A phenylalanine with a leucine beside it sat at the start of a helix in the target, a Rhizobiaceae response regulator with CheY-like receiver, AAA-type ATPase and DNA-binding domains. That helix and a neighbouring strand formed most of the site for a 94-residue minibinder. All structures and binding outcomes described here were computed, and however reasonable they look, none was measured.

Target sequence: MLTNVTRRRLATEAMNQRVMIVEDEFLIALDVAETIEAMGLKVAGFANARKHALALAAYADIALVDVNLSDGRTGPEIGRELAEQYGITVVFMTGNPDDVEAGVKGSLGVLTKPVMPDVVEKTIDYAVANRLGGMAIVPRELKVFPQNH

Starting binder sequence: MGKNKLRIKVKEKYLLQFLENNGVEVKNKKEEGIAMFEFIFSELPEDEKKKVNKDGIEIELEVDDGFAYLTLYMDEKSYIILVKLLKKYGKPFE

Structure prediction before any mutation:
């Protein structure tokens, strides 16, 4: 009985996960959003700067964060703040993974652009499992950072 | 008819959030359509931007049931370039 109630609650929580997209390129952001929606998950919104990301933080569980934004290489600092201050599970996207090689505290990992829809899907599945204490296969495309709890 | 047609559908709330995030204020559907096109155009490589007859592109935007439908009419060279961009990002179009 407890097992069935627990399974239903976890499945409900997985379907209710909300993804913020921190990305200033319109077509990339839309492609990611459409993938998340096709998974049956929620898009919390789009941000292209710290101000917009913080405005969405209360409504997001997971964030996909571009390292390079229009105002410079601000993504790592945004991602760190989302993770540390709001408990958001952060995955970075970058054209150059060396930009985040040392890792960002509290983040899950980094994807190298271009990020294909199936990779987005696998990464979000892993992030959801990570948040809910589940087991999931780490996508080979995701460079996972050491977790320090 | 000497123009090619490209139509792109997005959720208007996503477009409006991009407008807000970029500090772009629009007064009507025409300005909203121009802004959406500018977002798309800005993602072309610089060498491809030079090949597009930007001033010759006619822009229409319609909003229906929460979706923004951007319609572009352009010459064949510009059409090929923009279709290539949309295919690169897997964006459906008509």
């Amino acid at each position: 009985m407890l097992t069935n109630v627990t399974r239903r609650r976890l499945a409900t929580e997985a379907m209710n996960q909300r993804v913020m997209i921190v990305e200033d390129e319109f077509l990339i952001a839309l492609d990611v959003a459409e993938t998340i929606e096709a998974m049956g998950l929620k898009v919390a919104g789009f941000a292209n700067a710290r101000k917009h990301a913080l405005a969405l933080a209360a409504y997001a569980d997971i964030a996909l964060v571009d390292v390079n934004l229009s105002d410079g290489r601000t993504g790592p600092e945004i991602g760190r703040e989302l993770a540390e201050q709001y408990g958001i599970t952060v995955v970075f996207m970058t054209g150059n993974p060396d930009d985040v090689e040392a890792g960002v505290k509290g983040s899950l990992g980094v994807l190298t652009k271009p990020v294909m829809p199936d990779v987005v899907e696998k990464t979000i599945d892993y992030a959801v499992a990570n948040r809910l204490g589940g087991m999931a296969i780490v996508p080979r495309e995701l460079k996972v950072f050491p977790q320090n709890h | 008819m000497g123009k090619n047609k490209l139509r792109i559908k997005v959720k208007e709330k996503y477009l409006l959030q991009f407008l807000e995030n970029n500090g772009v204020e629009v007064k009507n559907k025409k300005e909203e359509g121009i802004a959406m096109f500018e977002f798309i155009f800005s993602e072309l490589p610089e060498d491809e931007k030079k090949k597009v007859n930007k001033d010759g592109i006619e822009i229409e935007l319609e909003v229906d049931d929460g979706f923004a439908y951007l319609t572009l009419y352009m010459d064949e060279k510009s059409y090929i370039i923009l279709v290539k961009l949309l295919k690169k990002y897997g964006k459906p179009f008509e």

In the starting model, the binder surrounded target Phe26 with Leu15 and Phe18 from helix 1 and Met36, Phe39, Ile40 and Glu43 from helix 2. Helices 2 and 4 together covered target Leu27, while helix 1 also ran past the strand bearing target Phe46. Each trial was built on the running best and compared with it, and only improvements were carried forward.

Trial 1 made F39V in helix 2, and predicted affinity decreased. Valine still touched target Phe26, as the phenylalanine had, but probably covered less of the ring. Binder Phe18 also exchanged its contacts with target Ala29 and Phe46 for one with Asp24. The starting design remained the running best.

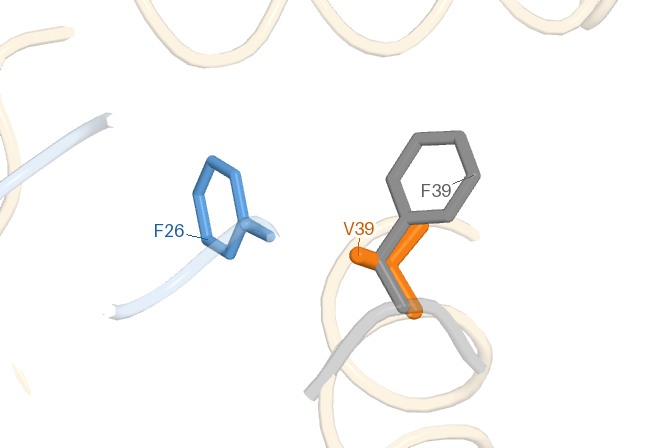
F39V beside target Phe26, with the old side chain in gray, the new one in orange and the target in blue. Here and below, any dashes link polar atoms that lie close in one sampled model; the description keeps to bonds found in a majority of the models.

Trial 2 combined L15D+F18I+P92K and gave a far poorer predicted binder. Binder Leu15 and Phe18 had both rested against target Phe26, while Pro92, in a binder loop, only grazed target Glu34. The variant could not be placed reliably. A charge and a smaller side chain in a nonpolar cluster were plausible but inseparable causes.

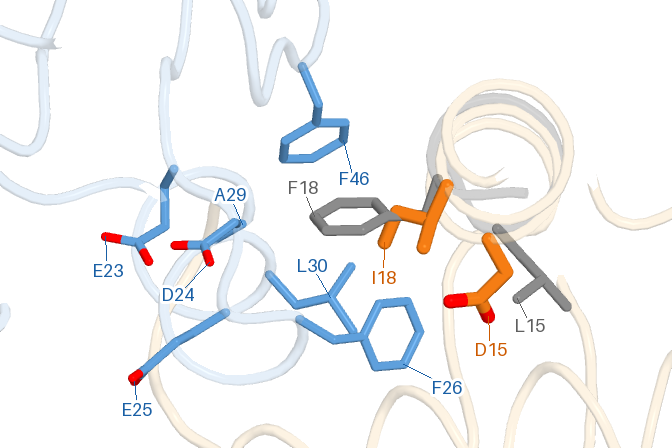
F18I and L15D laid onto the earlier pose, near target Glu25, Phe26, Ala29 and Phe46.

With M36K in trial 3, predicted affinity was much lower. The helix 2 methionine had lain against target Phe26, whereas lysine found no lasting partner, and binder Ile40 and Tyr89 both lost touch with target Leu27. A charged side chain apparently suited this greasy patch badly.

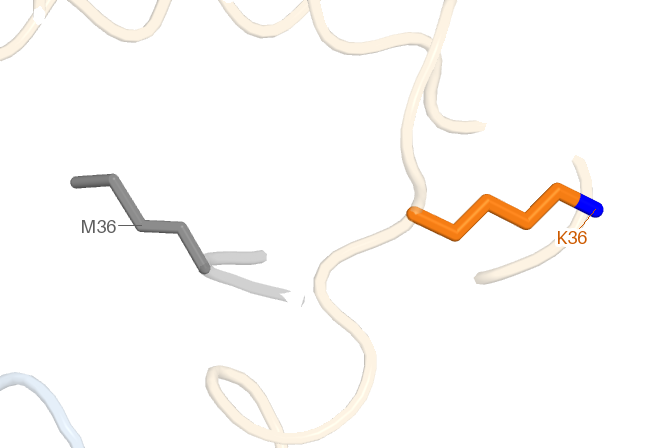
M36K with the old binder laid onto the new pose, and no target residue near enough to draw.

Trial 4, L86F in helix 4, left predicted affinity about the same. Phenylalanine met target Leu27 just as leucine had, so the larger side chain seemed tolerated without adding anything. It was not kept.

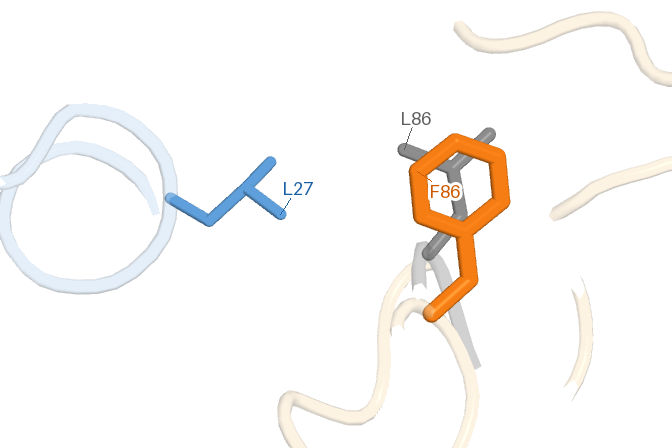
L86F beside target Leu27.

Trial 5, Y14R+F18L+E43V, was far inferior by the score. Binder Tyr14 had covered target Leu30, Val43 and Phe46 and hydrogen-bonded to Glu37. Binder Phe18 had spanned target Phe26 and Phe46, and binder Glu43 had hydrogen-bonded to the backbone of target Phe26 and Leu27. No dependable pose emerged, and no single mutation could be blamed.

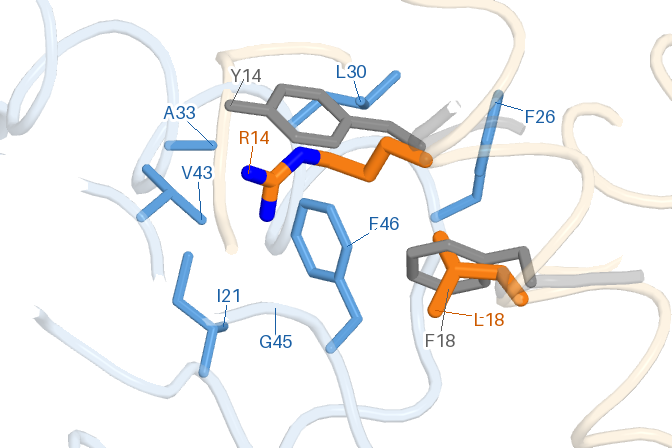
Y14R and F18L laid onto the earlier pose, near target Phe26, Leu30, Val43 and Phe46.

In trial 6, L85W in helix 4 was roughly level with the running best by the score. Leucine had sat against target Leu27, and tryptophan only brushed it, suggesting that this contact was not finely tuned. Leucine stayed.

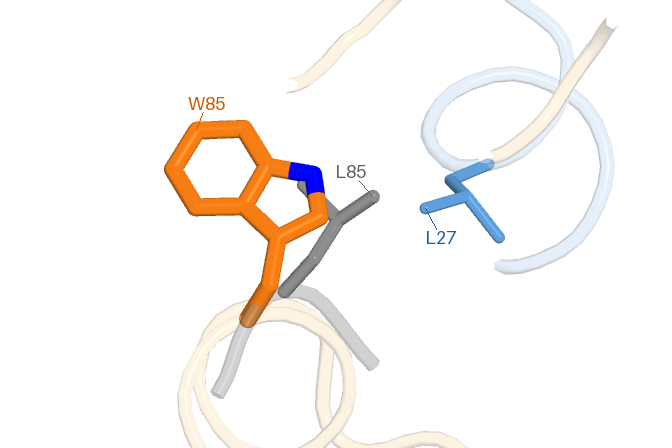
L85W beside target Leu27.

Trial 7 placed N21H in helix 1, and predicted affinity was lower. Histidine kept the hydrogen bond to the backbone of target Phe46 and the contact with His52, and also reached Leu56. However, the backbone hydrogen bond to target Asn48 disappeared, and binder Tyr14 left target Leu30. The bulkier ring may have nudged helix 1 out of place.

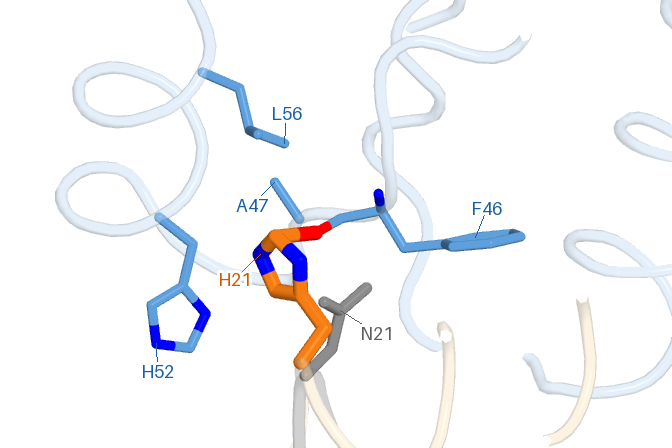
N21H with the old binder laid onto the new pose, near target Phe46, His52 and Leu56.

Y14L+F18I+E20L, in trial 8, made a much poorer predicted binder. Binder Leu14 lacked the tyrosine's hydrogen bond to target Glu37 and its contacts with Leu30 and Phe46. Binder Ile18 still touched target Phe26 and Phe46 but traded Glu25 and Ala29 for Leu30, and binder position 20 stayed off the interface. Losing two aromatic rings together was the likeliest explanation.

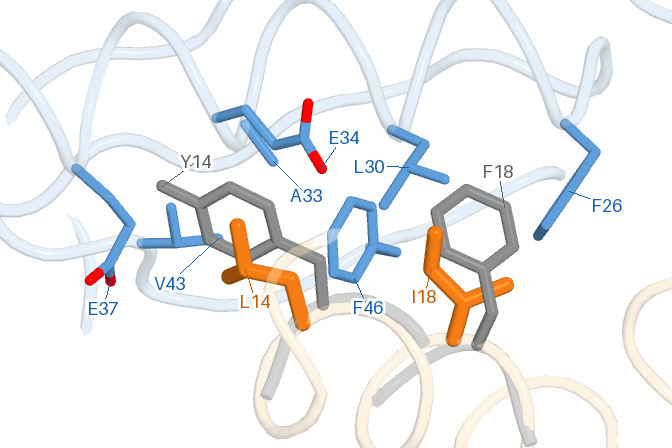
Y14L and F18I with the old binder laid onto the new pose, near target Phe26, Leu30, Glu37 and Phe46.

Trial 9 made K91I in the loop after helix 4, and predicted affinity increased. Lysine had formed a salt bridge with target Glu34, whereas isoleucine settled against target Leu27 and Asp31. Extending the nonpolar cover over Leu27 was probably worth more than an ion pair at the rim. This variant became the running best.

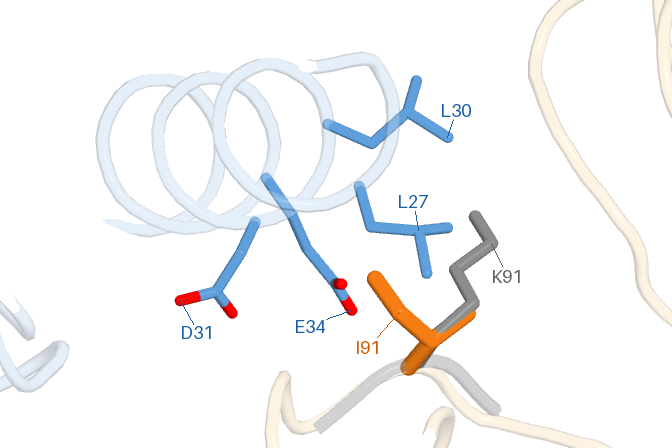
K91I among target Leu27, Leu30, Asp31 and Glu34.

Trial 10 added V26P in a binder loop, with essentially no change in predicted affinity. Neither valine nor proline made a persistent contact with the target, and the mutation was dropped.

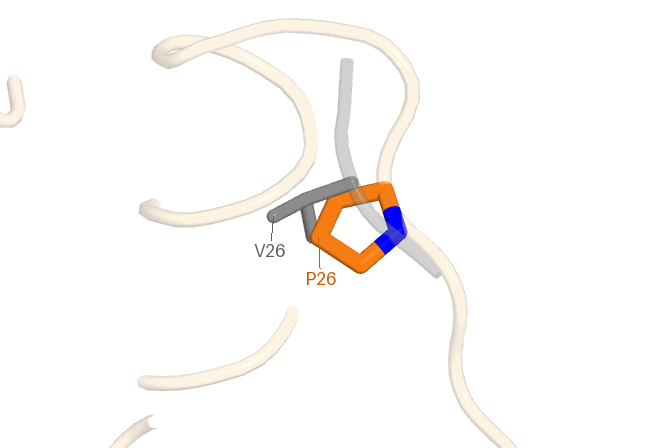
V26P, with no target residue near enough to draw.

The variant in trial 11, L15M in helix 1, was inferior by the score. Leucine had pressed against target Phe26, but methionine only skimmed it. Both are nonpolar, so leucine's branched shape probably fitted this space better.

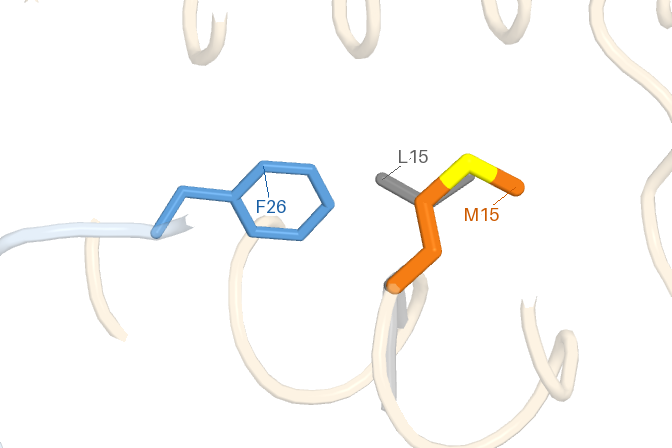
L15M beside target Phe26.

After F39N+L86Y+Y89F in trial 12, predicted affinity decreased sharply. In the binder, Asn39 still touched target Phe26, Tyr86 lost the leucine's contact with target Leu27, and Phe89 stayed on target Leu27 and Ile28. A polar amide replacing a ring beside Phe26 was a reasonable suspect, given trial 1, but it was not tested alone.

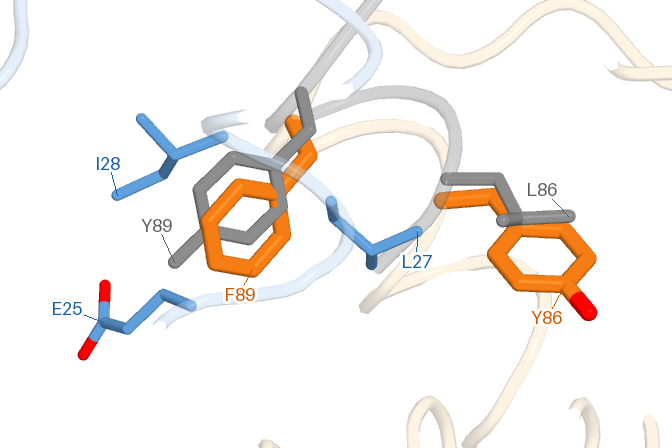
Y89F and L86Y near target Glu25, Leu27 and Ile28.

Trial 13 put E43F in helix 2 and produced a far poorer predicted binder. Glutamate had hydrogen-bonded to the backbone of target Phe26 and Leu27, despite lying near the like charge of target Glu25. The variant had no trustworthy pose, perhaps because a large ring could not fit against the start of the target helix.

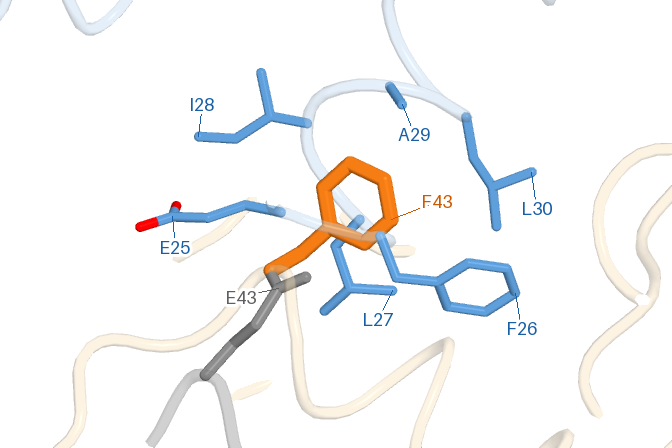
E43F laid onto the earlier pose, near target Glu25, Phe26, Leu27 and Ile28.

For F18G in trial 14, predicted affinity was far lower. The ring had touched target Glu25, Phe26, Ala29 and Phe46, and glycine held none of them. Binder Leu15, Met36 and Ile40 also came away from target Phe26. This suggested that binder Phe18 organised the whole pocket, although glycine may also have weakened helix 1.

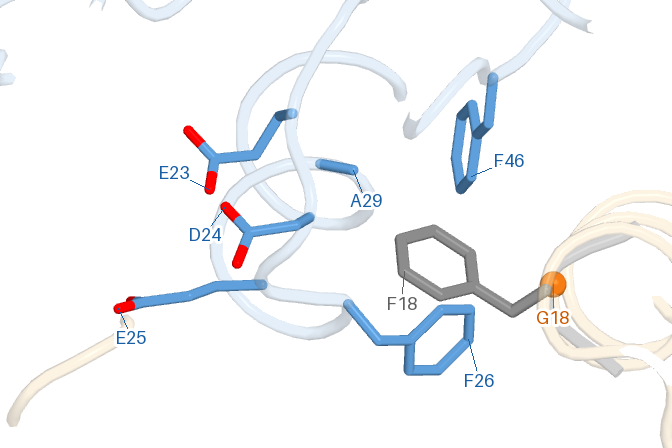
F18G near target Glu25, Phe26, Ala29 and Phe46.

Trial 15, I40V+E43A+P92S, was about equal to the running best by the score and was not kept. Binder Val40 retained target Phe26 and Leu27, and binder Ser92 lost only a glancing contact. Binder Ala43 touched just target Leu27, giving up the backbone hydrogen bonds but also the repulsion from target Glu25. Those effects may have cancelled, and the tolerance for alanine suggested that bulk had been the problem in trial 13.

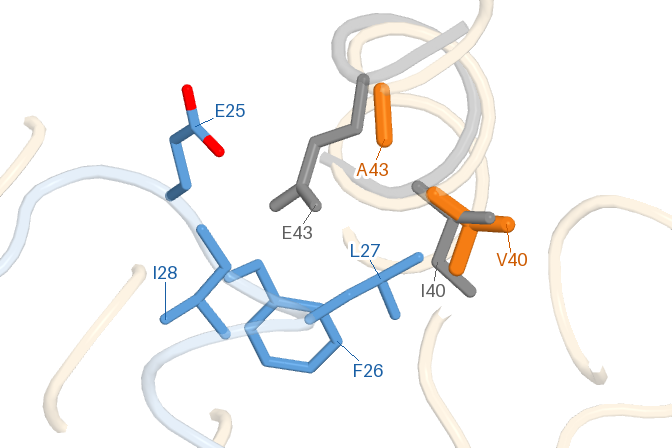
E43A and I40V near target Glu25, Phe26, Leu27 and Ile28.

In trial 16, F18L+N21R+Y89Q was greatly inferior by the score. Binder Leu18 traded target Glu25 and Ala29 for Leu30, and binder Arg21 kept only target His52. Binder Gln89 hydrogen-bonded to target Glu25 but left Leu27. Neither binder position 17 nor 21 still bonded to the backbone of target Phe46, so the damage was probably spread across the interface.

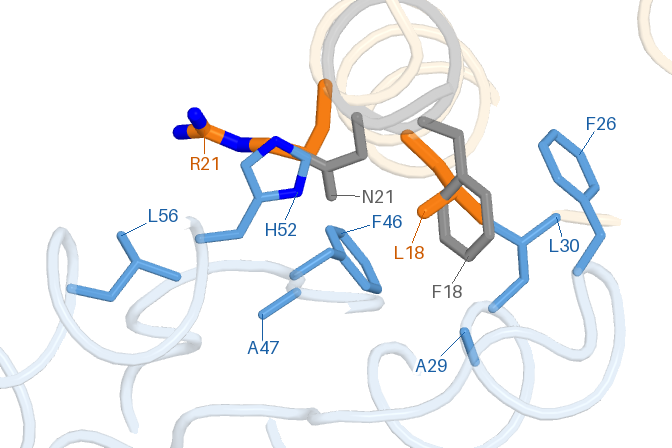
F18L and N21R near target Phe26, Leu30, Phe46 and His52.

Trial 17 combined Y14W+E43S+G90H and gave a better predicted binder. Binder Trp14 lost the tyrosine's hydrogen bond to target Glu37 but kept its other contacts and added Glu34. Binder Ser43 touched target Leu27 without placing a charge near Glu25. In the binder's loop, where glycine had hardly reached target Asp31, His90 hydrogen-bonded to it and met target Met116 and Pro117. Any of these could have helped, and all three passed into the running best.

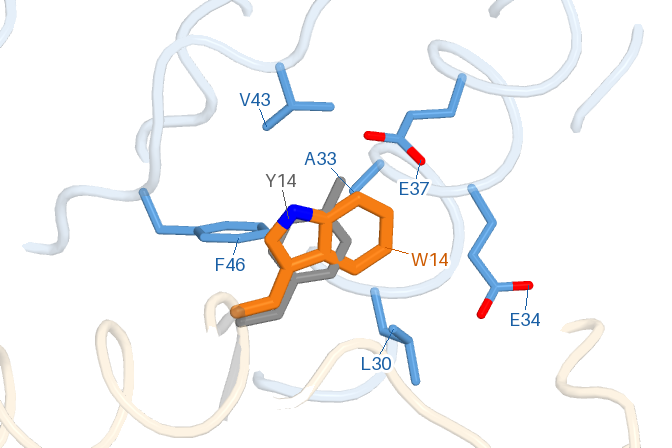
Y14W among target Leu30, Ala33, Glu34, Glu37, Val43 and Phe46.

With W14G+N21D+N22S in trial 18, predicted affinity decreased steeply. In the binder, Trp14 had bridged the target's helix and strand, Asn21 had bonded to the backbone of target Phe46, and Asn22 had lightly touched target Asn48. The variant's placement was uncertain. Removing the large ring was a likely cause, though it was not isolated.

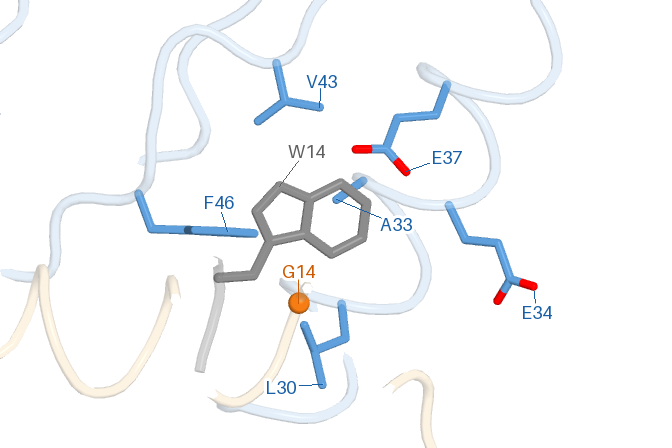
W14G near target Leu30, Ala33, Glu37, Val43 and Phe46.

The overall best design carried Y14W+E43S+G90H+K91I. Its interface was modelled with confidence, and its predicted affinity was higher than that of the start.

Final binder sequence: MGKNKLRIKVKEKWLLQFLENNGVEVKNKKEEGIAMFEFIFSSLPEDEKKKVNKDGIEIELEVDDGFAYLTLYMDEKSYIILVKLLKKYHIPFE

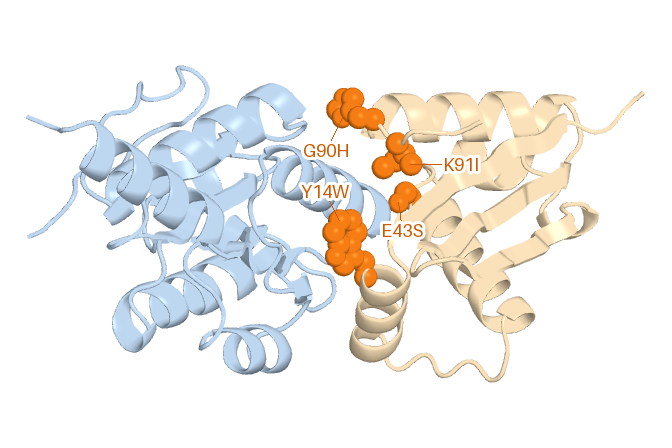
The final complex, with the target in pale blue, the binder in pale orange and the mutated side chains as orange spheres.

The predictions favored a close nonpolar pocket around target Phe26, with aromatic rings at binder positions 18 and 39, leucine at 15 and methionine at 36. They also favored asparagine at 21 against the target strand's backbone and a large aromatic at 14, spanning target Leu30 and Phe46, although position 14 was never changed alone. At the rim, nonpolar binder Ile91 was preferred to a salt-bridging lysine, and the best design paired it with His90 at target Asp31. Small side chains were accepted at binder position 43, while enlarging 85 or 86 gained nothing. The changes to avoid, by these predictions, were charge in the Phe26 pocket, a bulky ring at 43, and loss of the rings at 14, 18 or 39.